The starting design is a nanobody (VHH) that sits against an HTH LytTR-type domain-containing protein from Runella, making contact mainly through CDR3 and CDR2.

Target sequence: MRFLQFDKDKLADVFLFEAERNYTMVYYHNGHRDVYSFPLKRFHEFLLNEPSFVRIHKSYLVNRRYIKAIARDHIQLHNGQFLPVARRREV

Starting nanobody: QVQLQESGGGLVQAGGSLRLSCAASGTISSILIMGWYRQAPGKERELVASILGGSITYYADSVKGRFTISRDNAKNTVYLQMNSLKPEDTAVYYCAVALEYPGLDEEDYDYWGQGTQVTVSS

The predicted pose of the binder on its target:
């Protein structure tokens, strides 16, 4: 029995995992979203062998294919959203 | 584990062009970011340009419109085309790579080349 009932076949449709206290919000390109009762750190560990996902902040694990632009302290996603990029040591 | 080899530096007159290359080799599966830093005498090392994946670029304001970064992911090689060179572009240029983190600060890069001198005479 797995801790996490996430279907990895759906990963290509996910653009963002976001920490919300004890939950992780999962955002899909089509506008759908899910919530899981696991902290983002557990999702990050579950996805260690998935090279598309990059942990940029304590709160954000992003699919790099949806990155539109990069700057010193943030990224922009194709949907126009800005996300902060933390100091590497703080992640 | 990863070795970076720069080439293409040299002496050029103001208004001229140079193309820098940096090939990454070693035991790597993929590289997230490749980039160029430079350090002029008496100055701090500064970011010149970076490229994430094959097409997402960042340029320092001082080089926008004159320099173009590009990348051949099959060869793990990054290029810097430097046009309209100015004496203030004189510096040692360093190649750098980050394997896993998309930051643009010096500390975010995992490997650094030895540098190549670019000298722009007036």
């Amino acid at each position: 029995m797995r801790f996490l009932q996430f279907d990895k076949d759906k990963l290509a449709d996910v653009f963002l995992f976001e920490a919300e206290r004890n939950y992780t919000m999962v955002y899909y390109h089509n506008g759908h979203r899910d919530v899981y009762s696991f902290p983002l750190k557990r999702f990050h560990e579950f996805l260690l062998n998935e090279p598309s996902f990059v942990r940029i902040h304590k709160s954000y694990l992003v699919n790099r294919r949806y990155i539109k632009a990069i700057a010193r302290d943030h990224i922009q996603l194709h949907n126009g959203q800005f996300l902060p990029v933390a100091r590497r040591r703080e992640v | 584990q990863v070795q970076l080899q720069e080439s293409g530096g040299g002496l050029v007159q103001a208004g001229g062009s140079l193309r820098l290359s940096c090939a990454a080799s070693g035991t790597i599966s993929s590289i997230l970011i490749m980039g160029w830093y430079r350090q002029a005498p008496g100055k701090e090392r500064e970011l010149v340009a970076s490229i994430l994946g094959g097409s997402i670029t960042y340029y320092a304001d001082s080089v926008k419109g004159r320099f173009t970064i590009s990348r051949d992911n099959a060869k793990n090689t990054v290029y810097l085309q430097m046009n309209s060179l100015k004496p203030e572009d004189t510096a040692v240029y360093y190649c750098a790579v980050a394997l896993e983190y998309p930051g643009l600060d010096e500390e975010d890069y995992d490997y650094w080349g030895q540098g190549t001198q670019v000298t722009v005479s007036s």

Every complex described here is a computer model, and every binding outcome is predicted rather than measured. Numbering runs sequentially along each chain and follows no antibody scheme.

In CDR3, Y101 lies among target I56, V85, R88 and V91 and hydrogen-bonds to the backbone of target I56 and A86. Binder P102 rests on target V54 and I56, and binder L104 on target I70, A71 and R72. Target R88 makes a backbone hydrogen bond with binder D108 and a salt bridge with binder D110. In CDR2, the binder's own I56 covers target I67, A69 and I70, while Y58 meets target A71. CDR1 L32 touches target R64, and framework L47 touches target R72.

The first mutant combines L52F and Y58L in CDR2 with D108T in CDR3. L52 grazes target I67 and I70, Y58 rests on target A71, and D108 bonds to target R88. Predicted binding is greatly reduced, and the model finds no reliable placement for the nanobody. Redistributing bulk in CDR2 may spoil its fit, although the lost aspartate could matter as much.

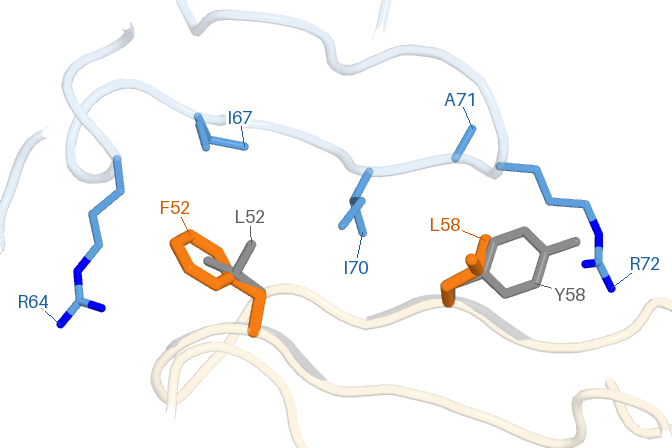
L52F and Y58L overlaid on the earlier pose near target I67, I70 and A71, with old side chains gray, new ones orange and target residues blue. Dashes in these pictures mark polar contacts in a single prediction; the text follows the consensus of the predictions, so the two can differ.

G103R and D108T, both in CDR3, replace a glycine that skims target V85 and the aspartate bonded to target R88. By the model, this mutant is far less likely to bind and has no settled position. Arginine may be too large here, or the loop may need glycine's flexibility, but D108T is shared with the previous mutant and remains a suspect.

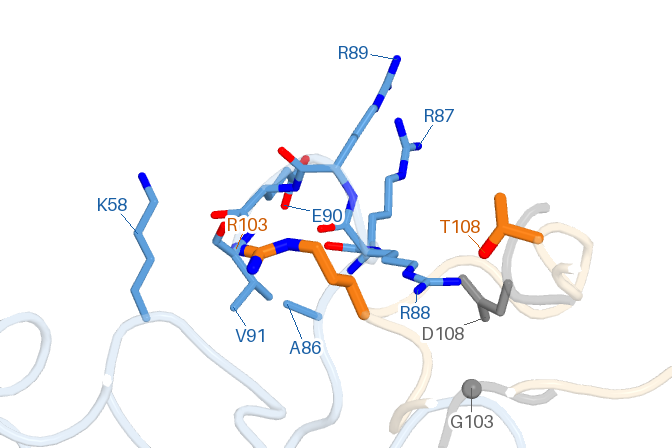
G103R and D108T overlaid on the earlier pose, beside target A86, R87 and R88.

P102L and D108E change the proline lying on target V54 and I56 and lengthen the acid next to target R88. Predicted binding is sharply reduced, leaving no dependable contacts to inspect. Since the replacements preserve hydrophobicity and charge, the likelier problem is shape, perhaps the loss of proline's restraint on the loop.

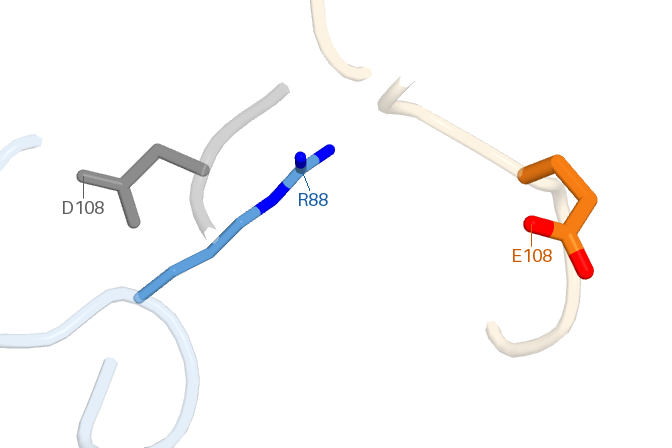
D108E superimposed on the earlier pose at target R88.

The next mutant carries S30F, Y101F and D105E. S30 in CDR1 has no lasting contact, Y101 bonds to the target backbone, and D105 in CDR3 only brushes target R72. Predicted binding is essentially unchanged, so the starting design remains the running best. F30 now lies against target P51 and R64, and E105 forms a salt bridge with target R72. F101 keeps the ring's packing but, lacking a hydroxyl, loses the hydrogen bonds. Binder L32 and L47 also leave target R64 and R72, respectively. Gains and losses may roughly cancel.

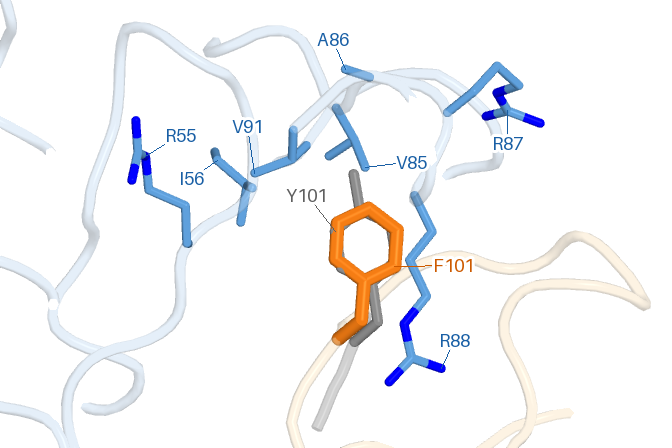
Y101F among target I56, V85, A86, R88 and V91.

I56F enlarges the CDR2 residue covering target I67, A69 and I70, while D110N neutralizes the CDR3 partner of target R88. The model rates this mutant much less likely to bind and cannot place it with confidence. A ring may crowd that patch, and an amide cannot form the salt bridge; either could account for the result.

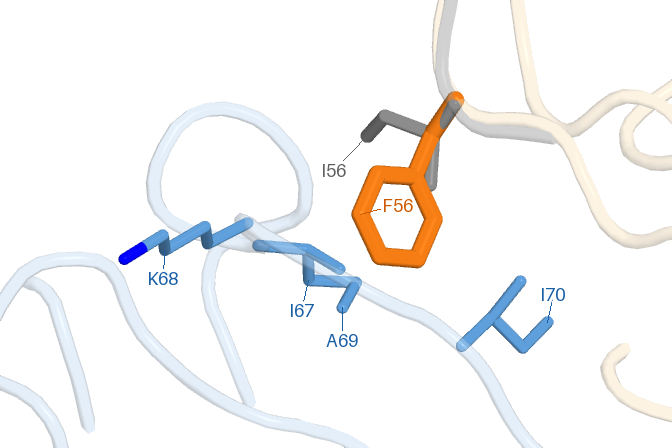
I56F overlaid on the earlier pose, against target I67, A69 and I70.

S30F returns alongside I56V, replacing the unengaged CDR1 serine and shortening the isoleucine over target I67, A69 and I70. Predicted binding is improved, and this mutant becomes the running best. F30 again covers target P51 and R64, V56 sits on target K68, A69 and I70, and binder L32 trades target R64 for V54. An aromatic ring plausibly suits the proline ring and arginine's long side chain, while valine keeps a branched, nonpolar shape against the strand. Neither replacement is tested alone, so the credit cannot be divided.

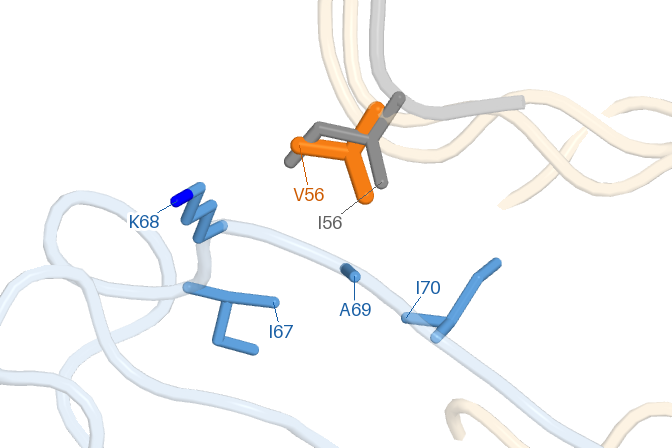
I56V beside target I67, K68, A69 and I70.

With F30 and V56 carried forward, L52Q and Y58A alter CDR2 residues that now both lean on target I70. Predicted binding is strongly reduced, and no clear binding arrangement emerges. Making one side chain polar and truncating the other probably strips nonpolar cover from that isoleucine.

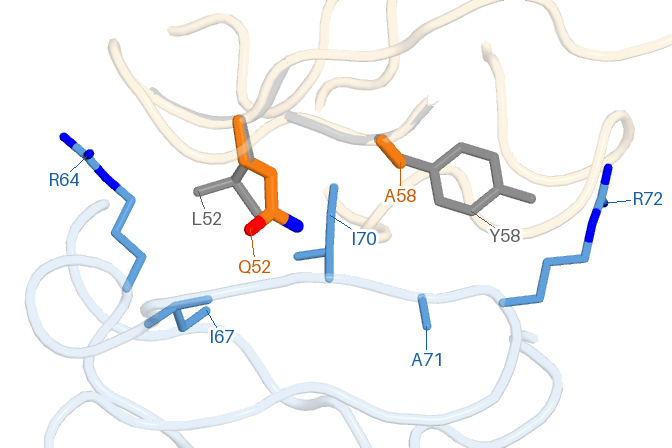
L52Q and Y58A superimposed on the earlier pose near target I67, I70 and A71.

F30Y, L32F and D108V change the ring on target P51 and R64, the leucine on target V54, and the aspartate bonded to target R88. This combination is far less likely to bind, by the model, and its position is uncertain. CDR1 may lack room for the added bulk, or a branched valine may distort CDR3.

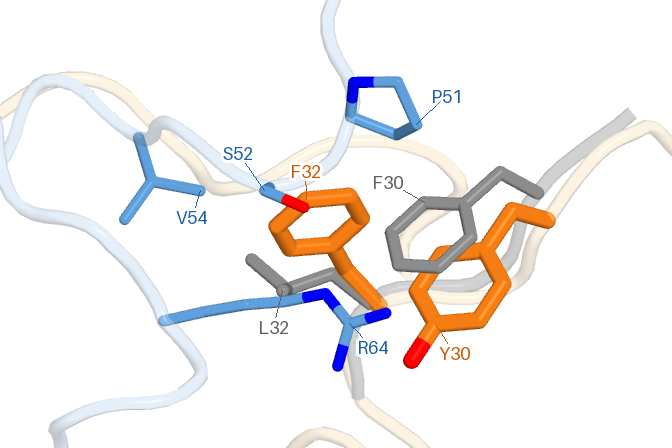
F30Y and L32F overlaid on the earlier pose, with target P51, V54 and R64.

V56F and Y58L move the aromatic ring within CDR2, where V56 contacts target K68, A69 and I70 and Y58 also meets I70. The result is a large reduction in predicted binding, with no trustworthy pose. Both mutants with phenylalanine at binder position 56 fare badly, which suggests limited space, although each has another replacement too.

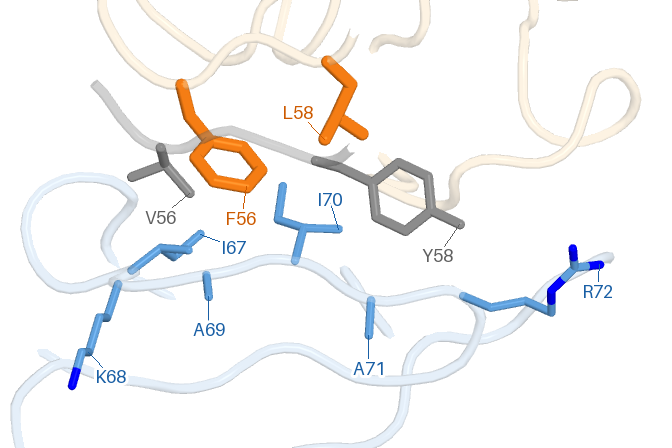
V56F and Y58L along target residues I67 to R72.

S29F in CDR1 comes with A98G and L99I in CDR3, all at positions with no consistent target contact. The model finds this mutant more likely to bind, and all three replacements pass into the running best. F29 only grazes target N49, while G98 and I99 make no steady contact. Elsewhere, binder L52 gains packing against target I67, and binder E107 loses a salt bridge to target R89. These contacts do not readily explain the gain; an indirect effect on loop shape is possible.

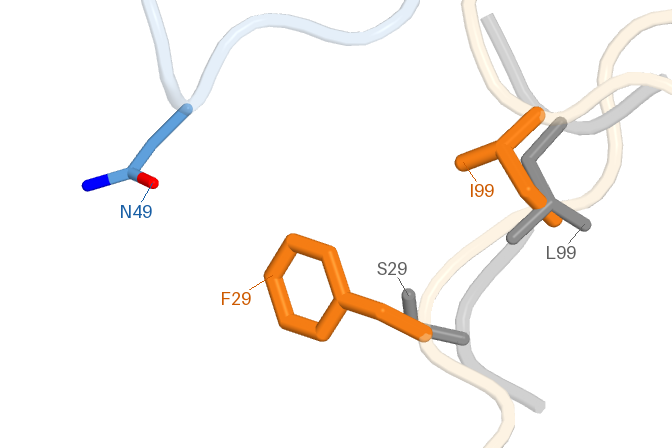
S29F and L99I, shown with target N49.

On this new background, L32F, L52V and D105E replace the leucines touching target V54 and I67 and an aspartate that now forms a salt bridge with target R72. Predicted binding is greatly reduced, and the nanobody has no convincing placement. Because E105 appeared earlier in a mutant with no net loss, the resized leucines seem the likelier cause.

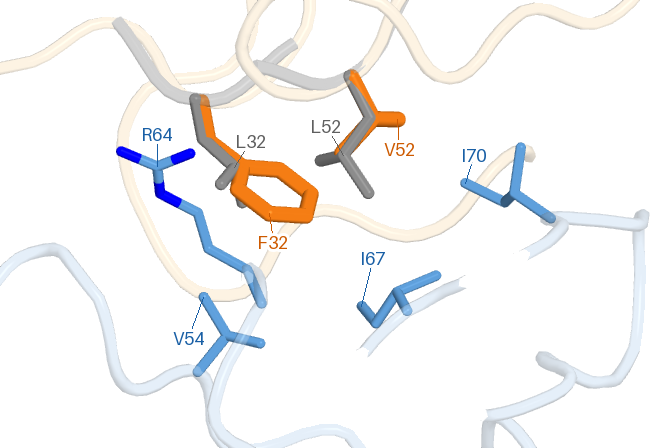
L32F and L52V overlaid on the earlier pose near target V54, I67 and I70.

P102T and L104Y alter the CDR3 proline on target I56 and the leucine on target I70, A71 and R72. By the model, binding becomes much less likely, with no reliable new contacts. Threonine may loosen the loop, and tyrosine may be too long for the leucine's place.

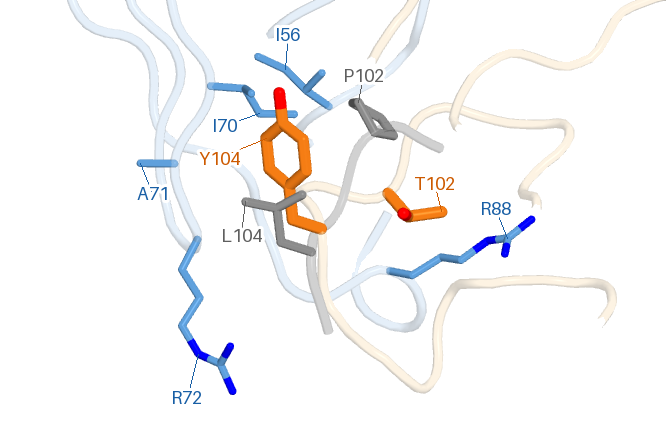
P102T and L104Y superimposed on the earlier pose, with target I56, I70, A71 and R72.

Y101E, D108Y and D110Y rework the residues around target R88, replacing the ring packed beside it and the aspartates bonded to it. Predicted binding is reduced by a wide margin, and the pose is unresolved. The likely costs are a charge placed among target I56, V85 and V91 and the removal of acidic partners from the arginine.

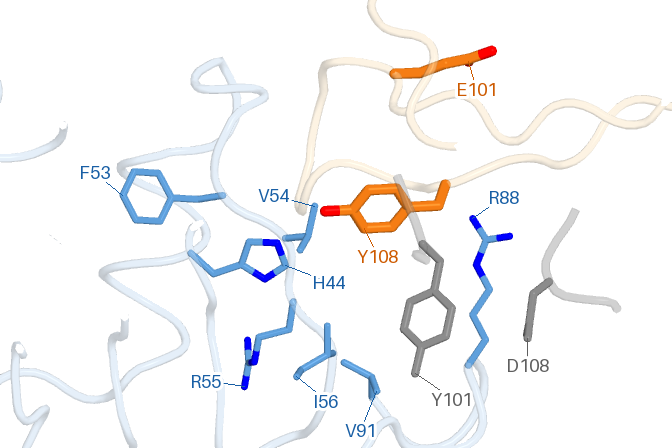
Y101E and D108Y overlaid on the earlier pose, among target I56, R88 and V91.

T57I changes a CDR2 threonine in slight contact with target I70, and L104F changes the leucine spanning target I70 to R72. The mutant is far less likely to bind in the model, which gives it no assured position. Both replacements add nonpolar bulk, so fit seems to matter more here than hydrophobic surface alone.

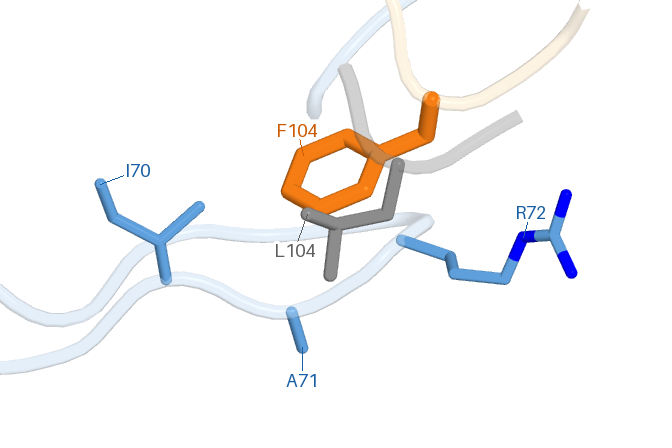
L104F next to target I70, A71 and R72.

L32K, Y109R and D110G replace the leucine on target V54, a CDR3 tyrosine skirting target R88, and the aspartate paired with that arginine. Predicted binding is severely reduced, without a well-defined complex. Adding positive charges and removing a negative one probably works against a site that displays several arginines.

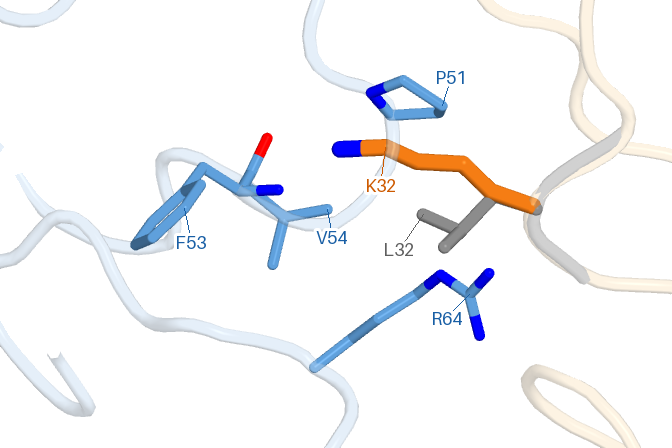
L32K superimposed on the earlier pose near target P51, V54 and R64.

Y101R, L104F and D110E change the tyrosine bonded to target I56 and A86, the leucine on target I70 to R72, and the acid paired with target R88. The model makes this mutant much less likely to bind and leaves its placement in doubt. Arginine may be repelled by target R88, though the larger ring and longer acid could also interfere.

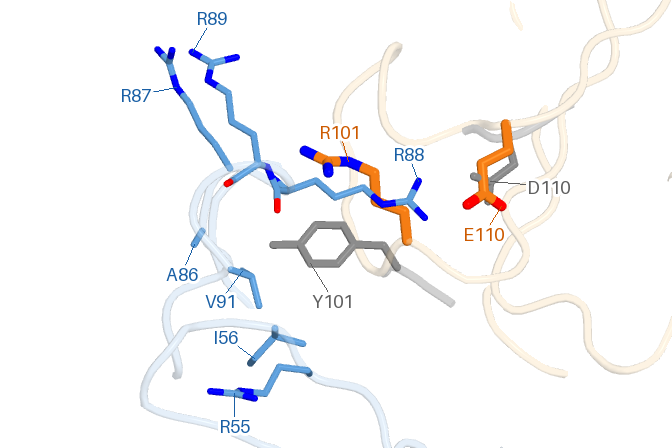
Y101R and D110E overlaid on the earlier pose, with target I56, A86 and R88.

F29R and Y58V remove aromatic rings that, in the running best, only brush target N49 and I70, respectively. Predicted binding is heavily reduced, and no firm pose appears. Such light contacts do not explain so large a change. The added positive charge may be unfavorable, or the rings may support the binder's own loops.

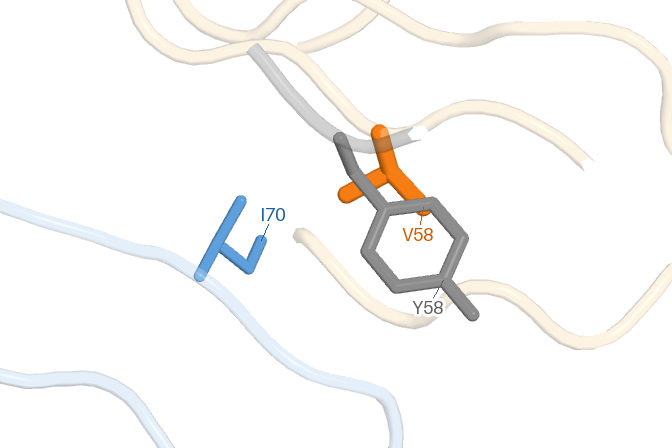
Y58V beside target I70.

P102D and D105G replace the proline resting on target I56 and the aspartate paired with target R72. Predicted binding is again greatly reduced, with no dependable arrangement of the chains. The mutant takes an acid away from an arginine and puts one at a nonpolar contact, and both replacements may also make CDR3 more flexible.

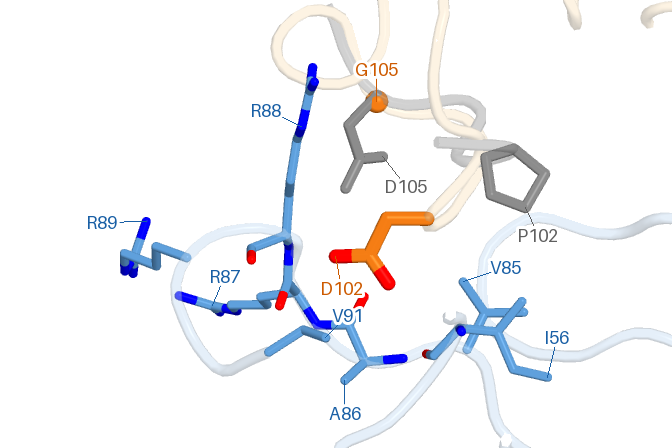
P102D and D105G overlaid on the earlier pose near target I56, V85 and R88.

The best design overall carries S29F, S30F, I56V, A98G and L99I. Its predicted binding is greatly improved over the start, although the modelled interface is only moderately confident.

Final nanobody: QVQLQESGGGLVQAGGSLRLSCAASGTIFFILIMGWYRQAPGKERELVASILGGSVTYYADSVKGRFTISRDNAKNTVYLQMNSLKPEDTAVYYCAVGIEYPGLDEEDYDYWGQGTQVTVSS

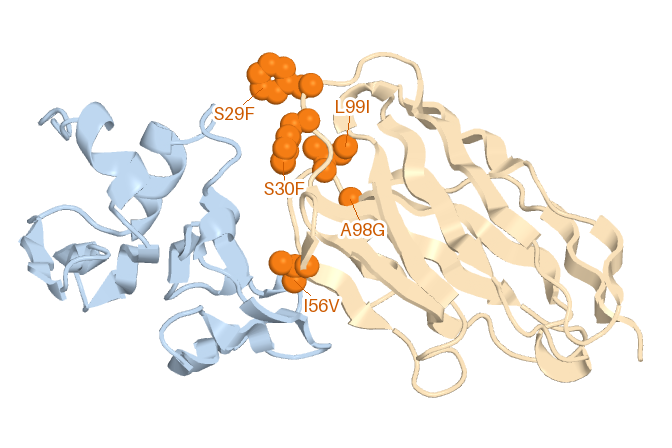
The whole final complex, with the target pale blue, the binder pale orange and the side chains that differ from the start as orange spheres.

The predictions favor a binder that covers this target's nonpolar strand residues with closely sized side chains and meets R72 and R88 with acids. In CDR3, that means an aromatic ring at 101 among target I56, V85, R88 and V91, where tyrosine adds backbone hydrogen bonds and phenylalanine is tolerated in one combination. It also means proline at 102 on target I56 and leucine at 104 on target I70 to R72. In the final model, binder E100 and D110 form salt bridges with target R88, binder D108 makes a backbone hydrogen bond with it, and binder D105 pairs with target R72.

In the other loops, the favored pattern is phenylalanine at 30 on target P51 and R64, leucines at 32 and 52 on target V54 and I67, and a compact valine at 56 on target I67, A69 and I70, with binder Y58 retained. The predictions disfavor aromatic rings at binder positions 32, 56 and 104, a charge at 101, added positive residues, and replacement of L52, Y58, P102, D108 or D110. Each of these cautions comes from mutants with several replacements, so none is established for a single position alone.